The target is a MazF family transcriptional regulator from Halococcus.

Target sequence: MIPSRGTVVTATDPFGETPIRPFVLVSDATTGHPFPDNESVGIVVTTTHRERAIPISPAFAEGGLPRESFVSPWNPVTLKEEMLRDEFGRITTETVDQIADEAARYIQTDV

Starting binder, a nanobody numbered sequentially along its chain: DVQLQASGGGSVQAGGSLRLSCVASQNTLEDYFWGWYRQVPGSQRERVALIGVNFIKYAGSVEGRFTISRDNAKNSIYLQMNNLKPEDSAVYYCRATYYSEYWGQGTQVTVSS

Here is the predicted structure of the unmutated complex.
């Protein structure tokens, strides 16, 4: 089963840099994902504070990550159920919305 | 890489208690999420308990009877198992995970009725 929007999960690393890495899920059935039972859009989590990365450590409503963490909104990734490993927390809806808005800005032109 | 050494298994009568220990080879407890898993021959491993940053989760079958804890000074993770039942008999494995995953070698728990 795919966790809901805002869940922080670990999954196999599609970039191949590590065996596993964390993601924030930004989609589910409530956002209209066409395949919510099998897939979700995740945003890459990193410990590196790169320009325009969004800090998430203060935004956990539940749980947390071991180190100060950021998301890279320019790195949306499709995660399939078989890639998922563990769930480690949930980000507040306000911050998930901020992350999703920023990710969309890297894909679409002005609205 | 992290090596994990699990111990504390043994035989006990139903209703008894055991305390499992898992020692990490390096001073790394704060960099990982930790869990205890168990496996009966012919079945898949199941998660028994998970301890992370501000949360602990238990399998429903052990909630209220088992307690996971960690001691950073000793690089150790524990599972206190109380009110043991025959269905708790299994090999118990500790696990560390975040950007990788590492498993201990397992320790046998046998609960007789």
């Amino acid at each position: 089963m795919i966790p809901s929007r805002g869940t922080v999960v670990t999954a196999t690393d599609p970039f191949g840099e590590t065996p596993i890495r964390p993601f924030v899920l930004v989609s589910d059935a409530t956002t209209g994902h066409p395949f919510p039972d099998n897939e979700s859009v995740g945003i890459v989590v990193t410990t590196t504070h790169r320009e325009r990365a969004i800090p998430i450590s203060p935004a956990f409503a539940e749980g947390g990550l071991p180190r100060e963490s950021f998301v890279s909104p320019w790195n949306p990734v499709t995660l399939k159920e078989e890639m998922l490993r563990d769930e480690f927390g949930r980000i507040t809806t306000e911050t998930v919305d901020q992350i999703a808005d920023e990710a969309a800005r890297y894909i679409q032109t002005d609205v | 890489d992290v090596q994990l050494q699990a111990s504390g298994g043994g035989s006990v009568q139903a209703g008894g208690s055991l305390r499992l220990s898992c020692v990490a080879s390096q001073n790394t407890l704060e960099d990982y999420f930790w869990g205890w898993y168990r496996q009966v021959p012919g079945s898949q491993r199941e998660r028994v308990a998970l301890i992370g940053v501000n949360f602990i989760k238990y399998a429903g079958s052990v909630e209220g009877r088992f307690t996971i804890s960690r001691d950073n000074a000793k690089n150790s993770i524990y599972l206190q198992m109380n009110n043991l039942k025959p269905e708790d008999s299994a090999v118990y494995y500790c696990r560390a995970t975040y950007y990788s995953e590492y498993w201990g070698q397992g320790t046998q728990v046998t609960v007789s009725s």

All structures and binding effects here are computed, and only experiments could confirm them.

## Design 1: Ser100

Q: The binder's Ser100, in CDR3, only grazes the target's Pro19 and Ile20. Would p.Ser100Asp tighten or loosen the predicted grip?

A: Loosen it, so the starting design remains the running best. Asp100 rests against Pro19. A charge may suit these nonpolar neighbours poorly, though the contacts give no clear explanation.

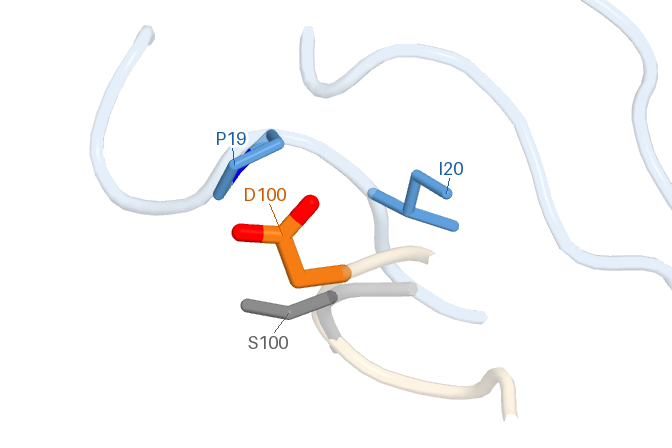
p.Ser100Asp beside the target's Pro19 and Ile20, with the old side chain gray, the new one orange and target residues blue. Only one of the repeated predictions is pictured each time, with dashes for its possible hydrogen bonds; the description keeps to bonds found in a majority of the models.

## Design 2: Tyr99

Q: The binder's Tyr99, in CDR3, lies against the target's Thr18, Arg21 and Pro22 and hydrogen-bonds to Ile20, backbone to backbone. How does p.Tyr99Phe stack up against the running best?

A: Behind it in predicted binding. Phe99 keeps those contacts and adds the target's Thr46 and Thr47. Elsewhere, binder Asp31 trades its salt bridge with target Arg67 for a backbone hydrogen bond, while binder Arg47 pairs with target Asp86. These mixed changes leave the cost of removing the hydroxyl unexplained.

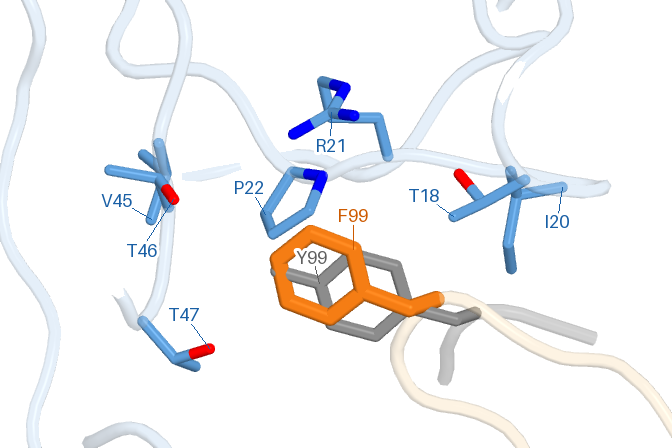
p.Tyr99Phe with target Thr18, Ile20, Arg21, Pro22, Thr46 and Thr47.

## Design 3: Tyr99

Q: Take the same binder tyrosine, spread across target residues Thr18, Arg21 and Pro22. In which direction, if any, does p.Tyr99Ser move binding?

A: Downward, by prediction. Ser99 keeps only the backbone bond to Ile20, and is probably too small to cover the surface that the ring did.

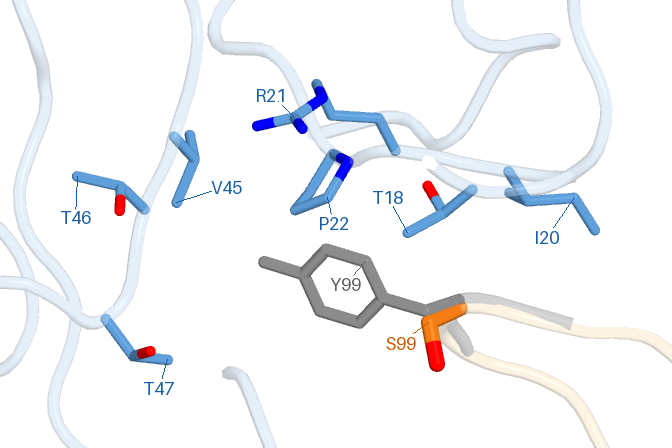
p.Tyr99Ser with target Thr18, Ile20, Arg21 and Pro22.

## Design 4: Phe55

Q: The binder's Phe55, in CDR2, touches the target's Gly63 and Phe88. Suppose we swap in p.Phe55Leu. Is that an upgrade?

A: Yes, a predicted upgrade, and the new running best. Leu55 meets Glu62 and Phe88. Binder Val53 gains a backbone hydrogen bond with target Gly64, and binder Arg47 a salt bridge with target Asp86. The smaller, still hydrophobic side chain may let CDR2 settle closer.

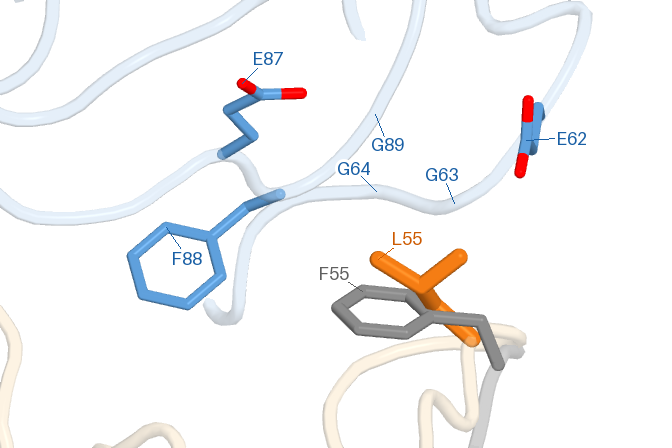
p.Phe55Leu with target Glu62, Gly63, Gly64 and Phe88.

## Design 5: Val53

Q: Besides its backbone bond, the binder's Val53 nestles against the target's Gly64, Leu65 and Pro66. Would p.Val53Leu tighten or loosen the grip?

A: The prediction is looser. Leu53 keeps the same partners, but the salt bridge from binder Arg47 to target Asp86 disappears. Perhaps the longer side chain nudges the binder out of position.

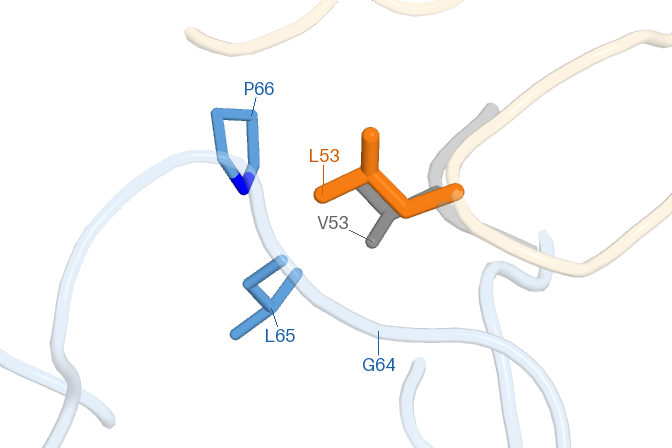
p.Val53Leu with target Gly64, Leu65 and Pro66.

## Design 6: Thr97 and Tyr99

Q: In CDR3, Thr97 skims the target's Ile20, Asp86 and Phe88, while Tyr99 holds the stretch from Thr18 to Pro22. How does p.Thr97Phe with p.Tyr99Ile compare with the running best?

A: Far behind in predicted binding. Phe97 presses against Ile20 and Phe88, but Ile99 retains only Pro22 and loses the backbone bond to Ile20. The pair may distort the loop, and neither replacement can be blamed alone.

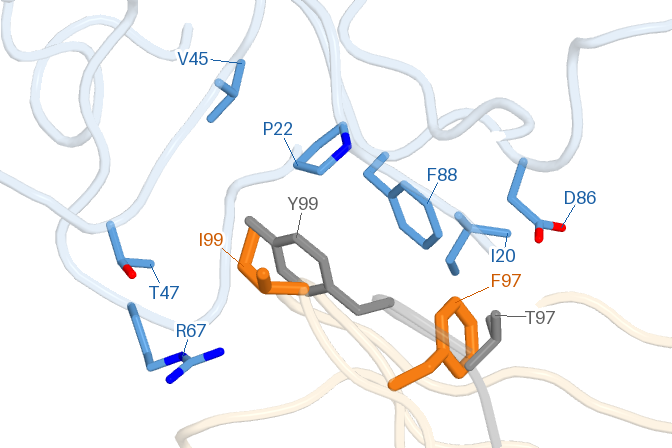
p.Thr97Phe and p.Tyr99Ile with target Ile20, Pro22, Asp86 and Phe88.

## Design 7: Phe33

Q: The binder's Phe33, in CDR1, sits against the target's Leu65, Pro66 and Phe88. Which way, if any, does p.Phe33Trp shift binding?

A: Downward in the model. Trp33 touches only Phe88, while binder Leu50 lets go of that residue and binder Tyr98 leaves target Leu65. The larger ring probably crowds the site.

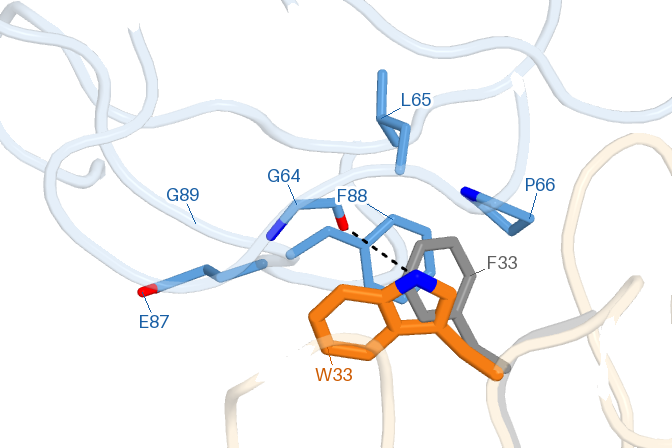
p.Phe33Trp with target Leu65, Pro66 and Phe88.

## Design 8: Phe33 and Ser100

Q: Binder Phe33 still contacts target Leu65, Pro66 and Phe88, and binder Ser100 brushes target Pro19 and Ile20. Would p.Phe33Gln with p.Ser100Thr be an upgrade?

A: Yes, in predicted binding, and both replacements enter the running best. Gln33 keeps Phe88 and hydrogen-bonds to the backbone of target Glu87, while Thr100 leans on Pro19. Binder Asn54 also gains a backbone bond with target Gly63. These gains may outweigh the lost hydrophobic contacts and Arg47 salt bridge, but this design cannot divide the credit.

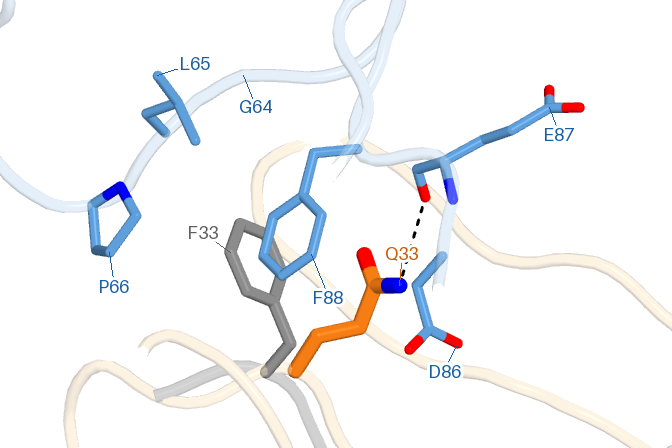
p.Phe33Gln with target Leu65, Pro66, Glu87 and Phe88.

## Design 9: Trp34

Q: The binder's Trp34, in CDR1, has no lasting contact with the target. Would p.Trp34Leu tighten or loosen the grip?

A: Tighten it, the prediction says, making this the running best. Leu34 also stays clear of the target, so contacts do not explain the gain. It might alter how the binder supports neighbouring Gln33.

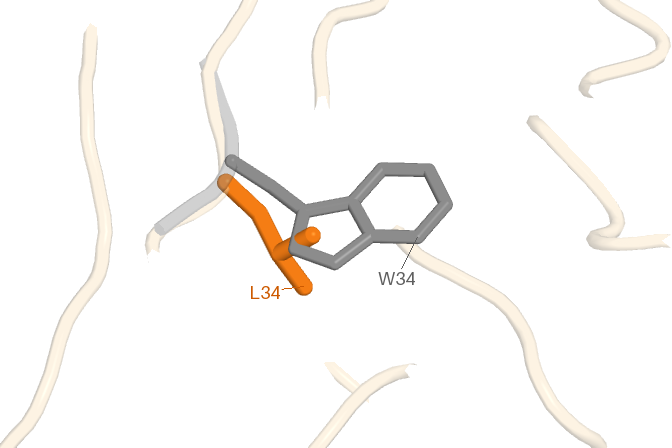
p.Trp34Leu, with no target residue near enough to draw.

## Design 10: Val53 and Tyr98

Q: Binder Val53 follows the target from Gly64 to Pro66, and Tyr98, in CDR3, meets target Pro66, Arg67 and Phe88. Where does p.Val53Leu with p.Tyr98Ile stand against the running best?

A: Far behind, by prediction. The binder cannot be placed reliably, so there are no contacts to interpret. Leu53 was already unfavorable alone, and losing the ring at 98 may add to the cost.

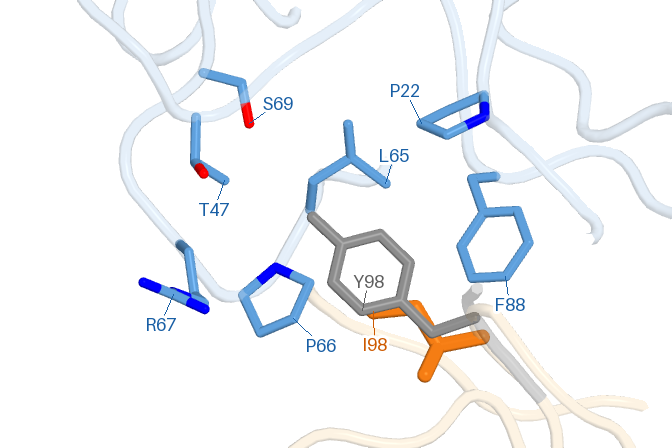
p.Tyr98Ile with target Pro66, Arg67 and Phe88.

## Design 11: Gln33

Q: The binder's Gln33 bonds to the target's Glu87 backbone and touches Phe88. What direction, if any, does binding take with p.Gln33Leu?

A: Sharply downward, as computed. Leu33 contacts target Asp86 and Phe88, but its side chain cannot form hydrogen bonds. This suggests that the glutamine's amide matters.

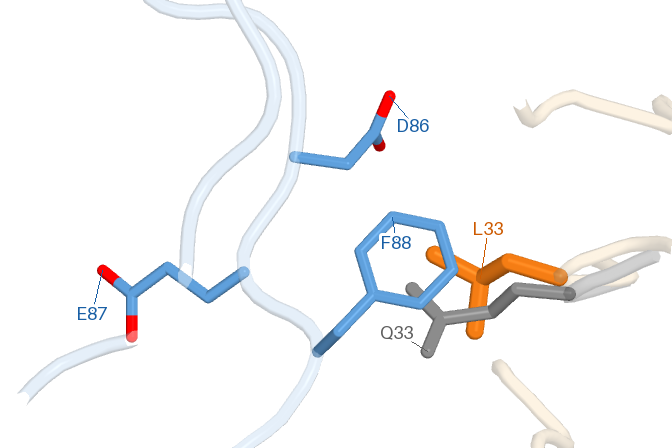
p.Gln33Leu with target Asp86, Glu87 and Phe88.

## Design 12: Gln33 and Tyr99

Q: Binder Gln33 engages target Glu87 and Phe88, while binder Tyr99 covers target Thr18, Arg21 and Pro22. Suppose we introduce p.Gln33Phe and p.Tyr99Arg. Is that an upgrade?

A: No, a large predicted downgrade. Phe33 reaches Gly64 through Pro66 as well as Phe88, but the Glu87 bond goes. Arg99 keeps Thr18 and the backbone bond to Ile20, yet brings positive charge close to Arg21. Both the missing bond and repulsion could contribute.

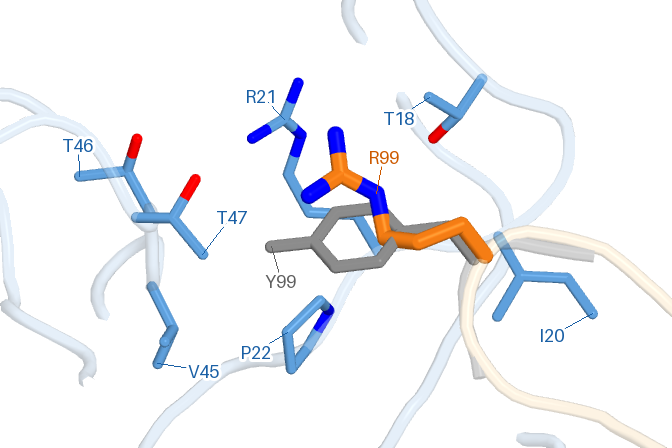
p.Tyr99Arg with target Thr18, Ile20, Arg21 and Pro22.

## Design 13: Gln33

Q: With binder Gln33 against target Phe88 and bonded to Glu87, would p.Gln33Ile tighten or loosen the grip?

A: Loosen it greatly, in the model. Ile33 touches target Pro66 and Phe88, but the Glu87 bond is lost, as is binder Asn54's bond with target Gly63. Hydrophobic contact again seems a poor substitute for the amide.

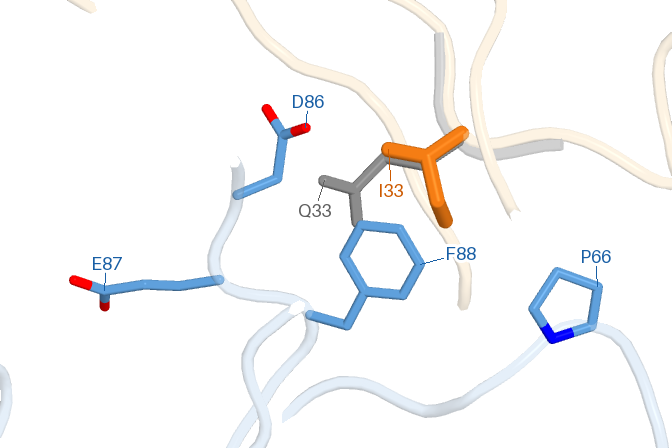
p.Gln33Ile with target Pro66, Glu87 and Phe88.

## Design 14: Glu30 and Gln33

Q: In CDR1, Glu30 just reaches the target's Pro66, and Gln33 meets its Glu87 and Phe88. How does p.Glu30Val with p.Gln33Leu stack up against the running best?

A: Far behind in computed binding. Val30 remains marginal, and Leu33 again touches Asp86 and Phe88 without the hydrogen bond. Leu33 alone fared similarly, so it probably accounts for the drop.

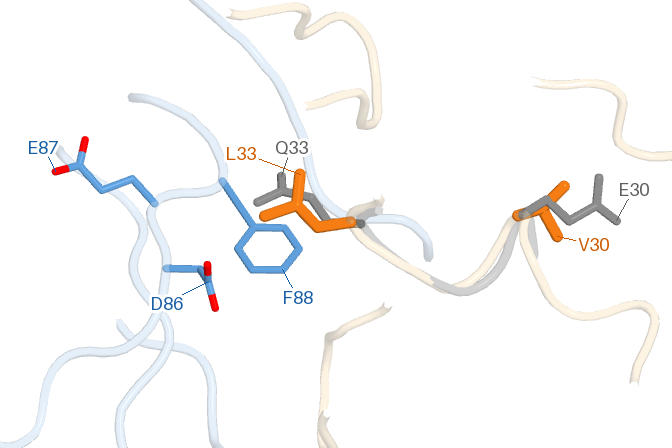
p.Glu30Val and p.Gln33Leu with target Asp86, Glu87 and Phe88.

## Design 15: Gln33

Q: Binder Gln33 offers its amide to the target's Glu87 backbone, beside Phe88. Which way, if any, does p.Gln33Tyr move binding?

A: Steeply downward, by prediction. Tyr33 keeps contact with Phe88 but hydrogen-bonds to the backbones of target Gly64 and Phe88 instead, and binder Asn54 loses its bond with target Gly63. Apparently hydrogen bonding is not enough, and size and geometry matter too.

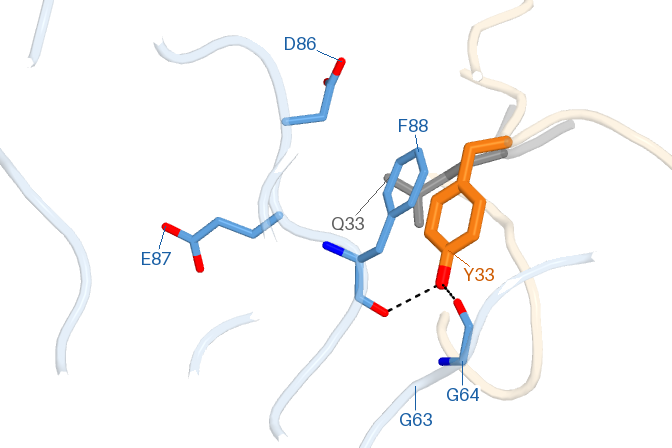
p.Gln33Tyr with target Gly63, Gly64, Glu87 and Phe88.

## Design 16: Tyr32

Q: The binder's Tyr32, in CDR1, makes only glancing contact with the target's Pro66. Would p.Tyr32Ala be an upgrade?

A: No, a large predicted downgrade. Ala32 has the same faint contact, while binder Tyr98 leaves target Arg67 and picks up Pro22 and Leu65. Direct contacts do not explain the loss, but the ring may brace the binder's loops.

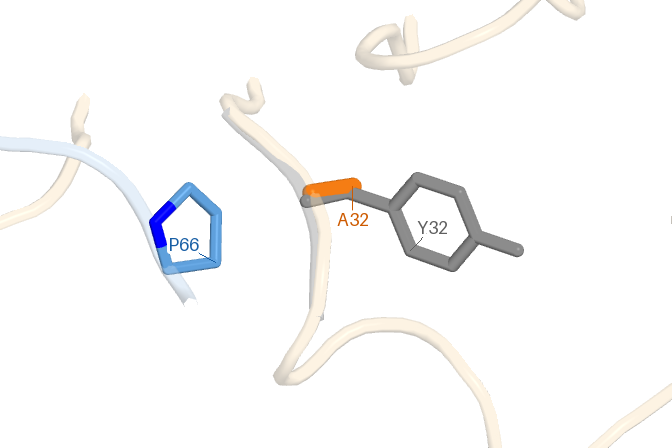
p.Tyr32Ala with target Pro66.

## Design 17: Tyr98 and Tyr99

Q: Binder Tyr98 touches target Pro66, Arg67 and Phe88, and binder Tyr99 holds the target's Thr18 to Pro22 stretch. Would p.Tyr98Phe with p.Tyr99Leu tighten or loosen the grip?

A: Neither, likely: predicted binding is about level, and the running best stands. Phe98 keeps its partners and adds target Pro22, Thr47 and Leu65. Leu99 retains only Pro22, without the backbone bond to Ile20. Gains at one position may offset losses at the other.

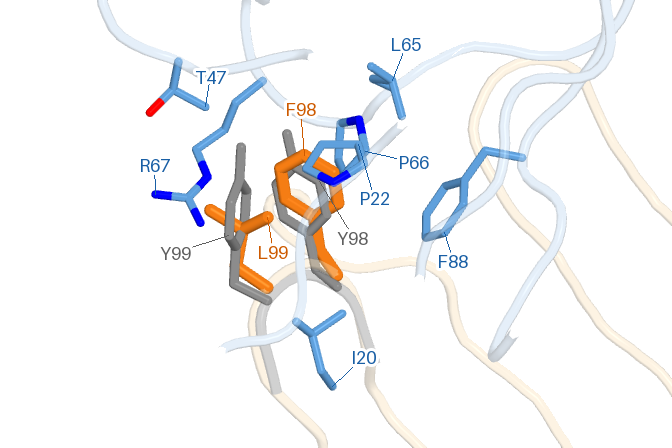
p.Tyr98Phe and p.Tyr99Leu with target Ile20, Pro22, Thr47, Leu65, Pro66, Arg67 and Phe88.

## What this target wants

The overall best is design 9, carrying p.Phe33Gln, p.Trp34Leu, p.Phe55Leu and p.Ser100Thr. It is predicted to bind far better than the start, with a confidently modelled interface.

Final sequence: DVQLQASGGGSVQAGGSLRLSCVASQNTLEDYQLGWYRQVPGSQRERVALIGVNLIKYAGSVEGRFTISRDNAKNSIYLQMNNLKPEDSAVYYCRATYYTEYWGQGTQVTVSS

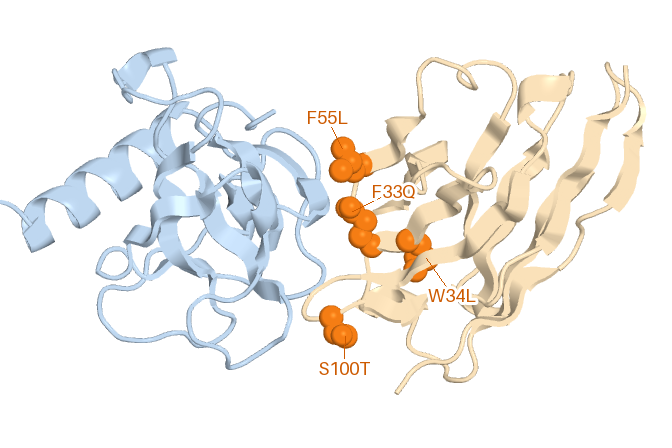
The final complex, with the target pale blue, the binder pale orange and side chains that differ from the start as orange spheres.

The predictions favor glutamine at binder position 33, bonded to the target's Glu87 backbone beside Phe88. In CDR2 they favor compact hydrophobic residues, Val53 and Leu55, with Val53 and Asn54 making backbone bonds to target Gly64 and Gly63. In CDR3 they favor a ring at 98 against target Pro66, Arg67 and Phe88, and tyrosine at 99 along Thr18 to Pro22, although Phe98 with Leu99 does about as well.

The modelled interface also pairs binder Tyr37 and Arg95 with target Asp86, and binder Lys57 with target Glu87, though none was varied. Away from close contact, Tyr32 and Leu34 are preferred.

The predictions argue against hydrophobic or aromatic replacements for Gln33, leucine at 53, aspartate at 100, and phenylalanine or serine alone at 99. Positive charge near the target's Arg21 also looks risky, though it was tried only alongside another replacement.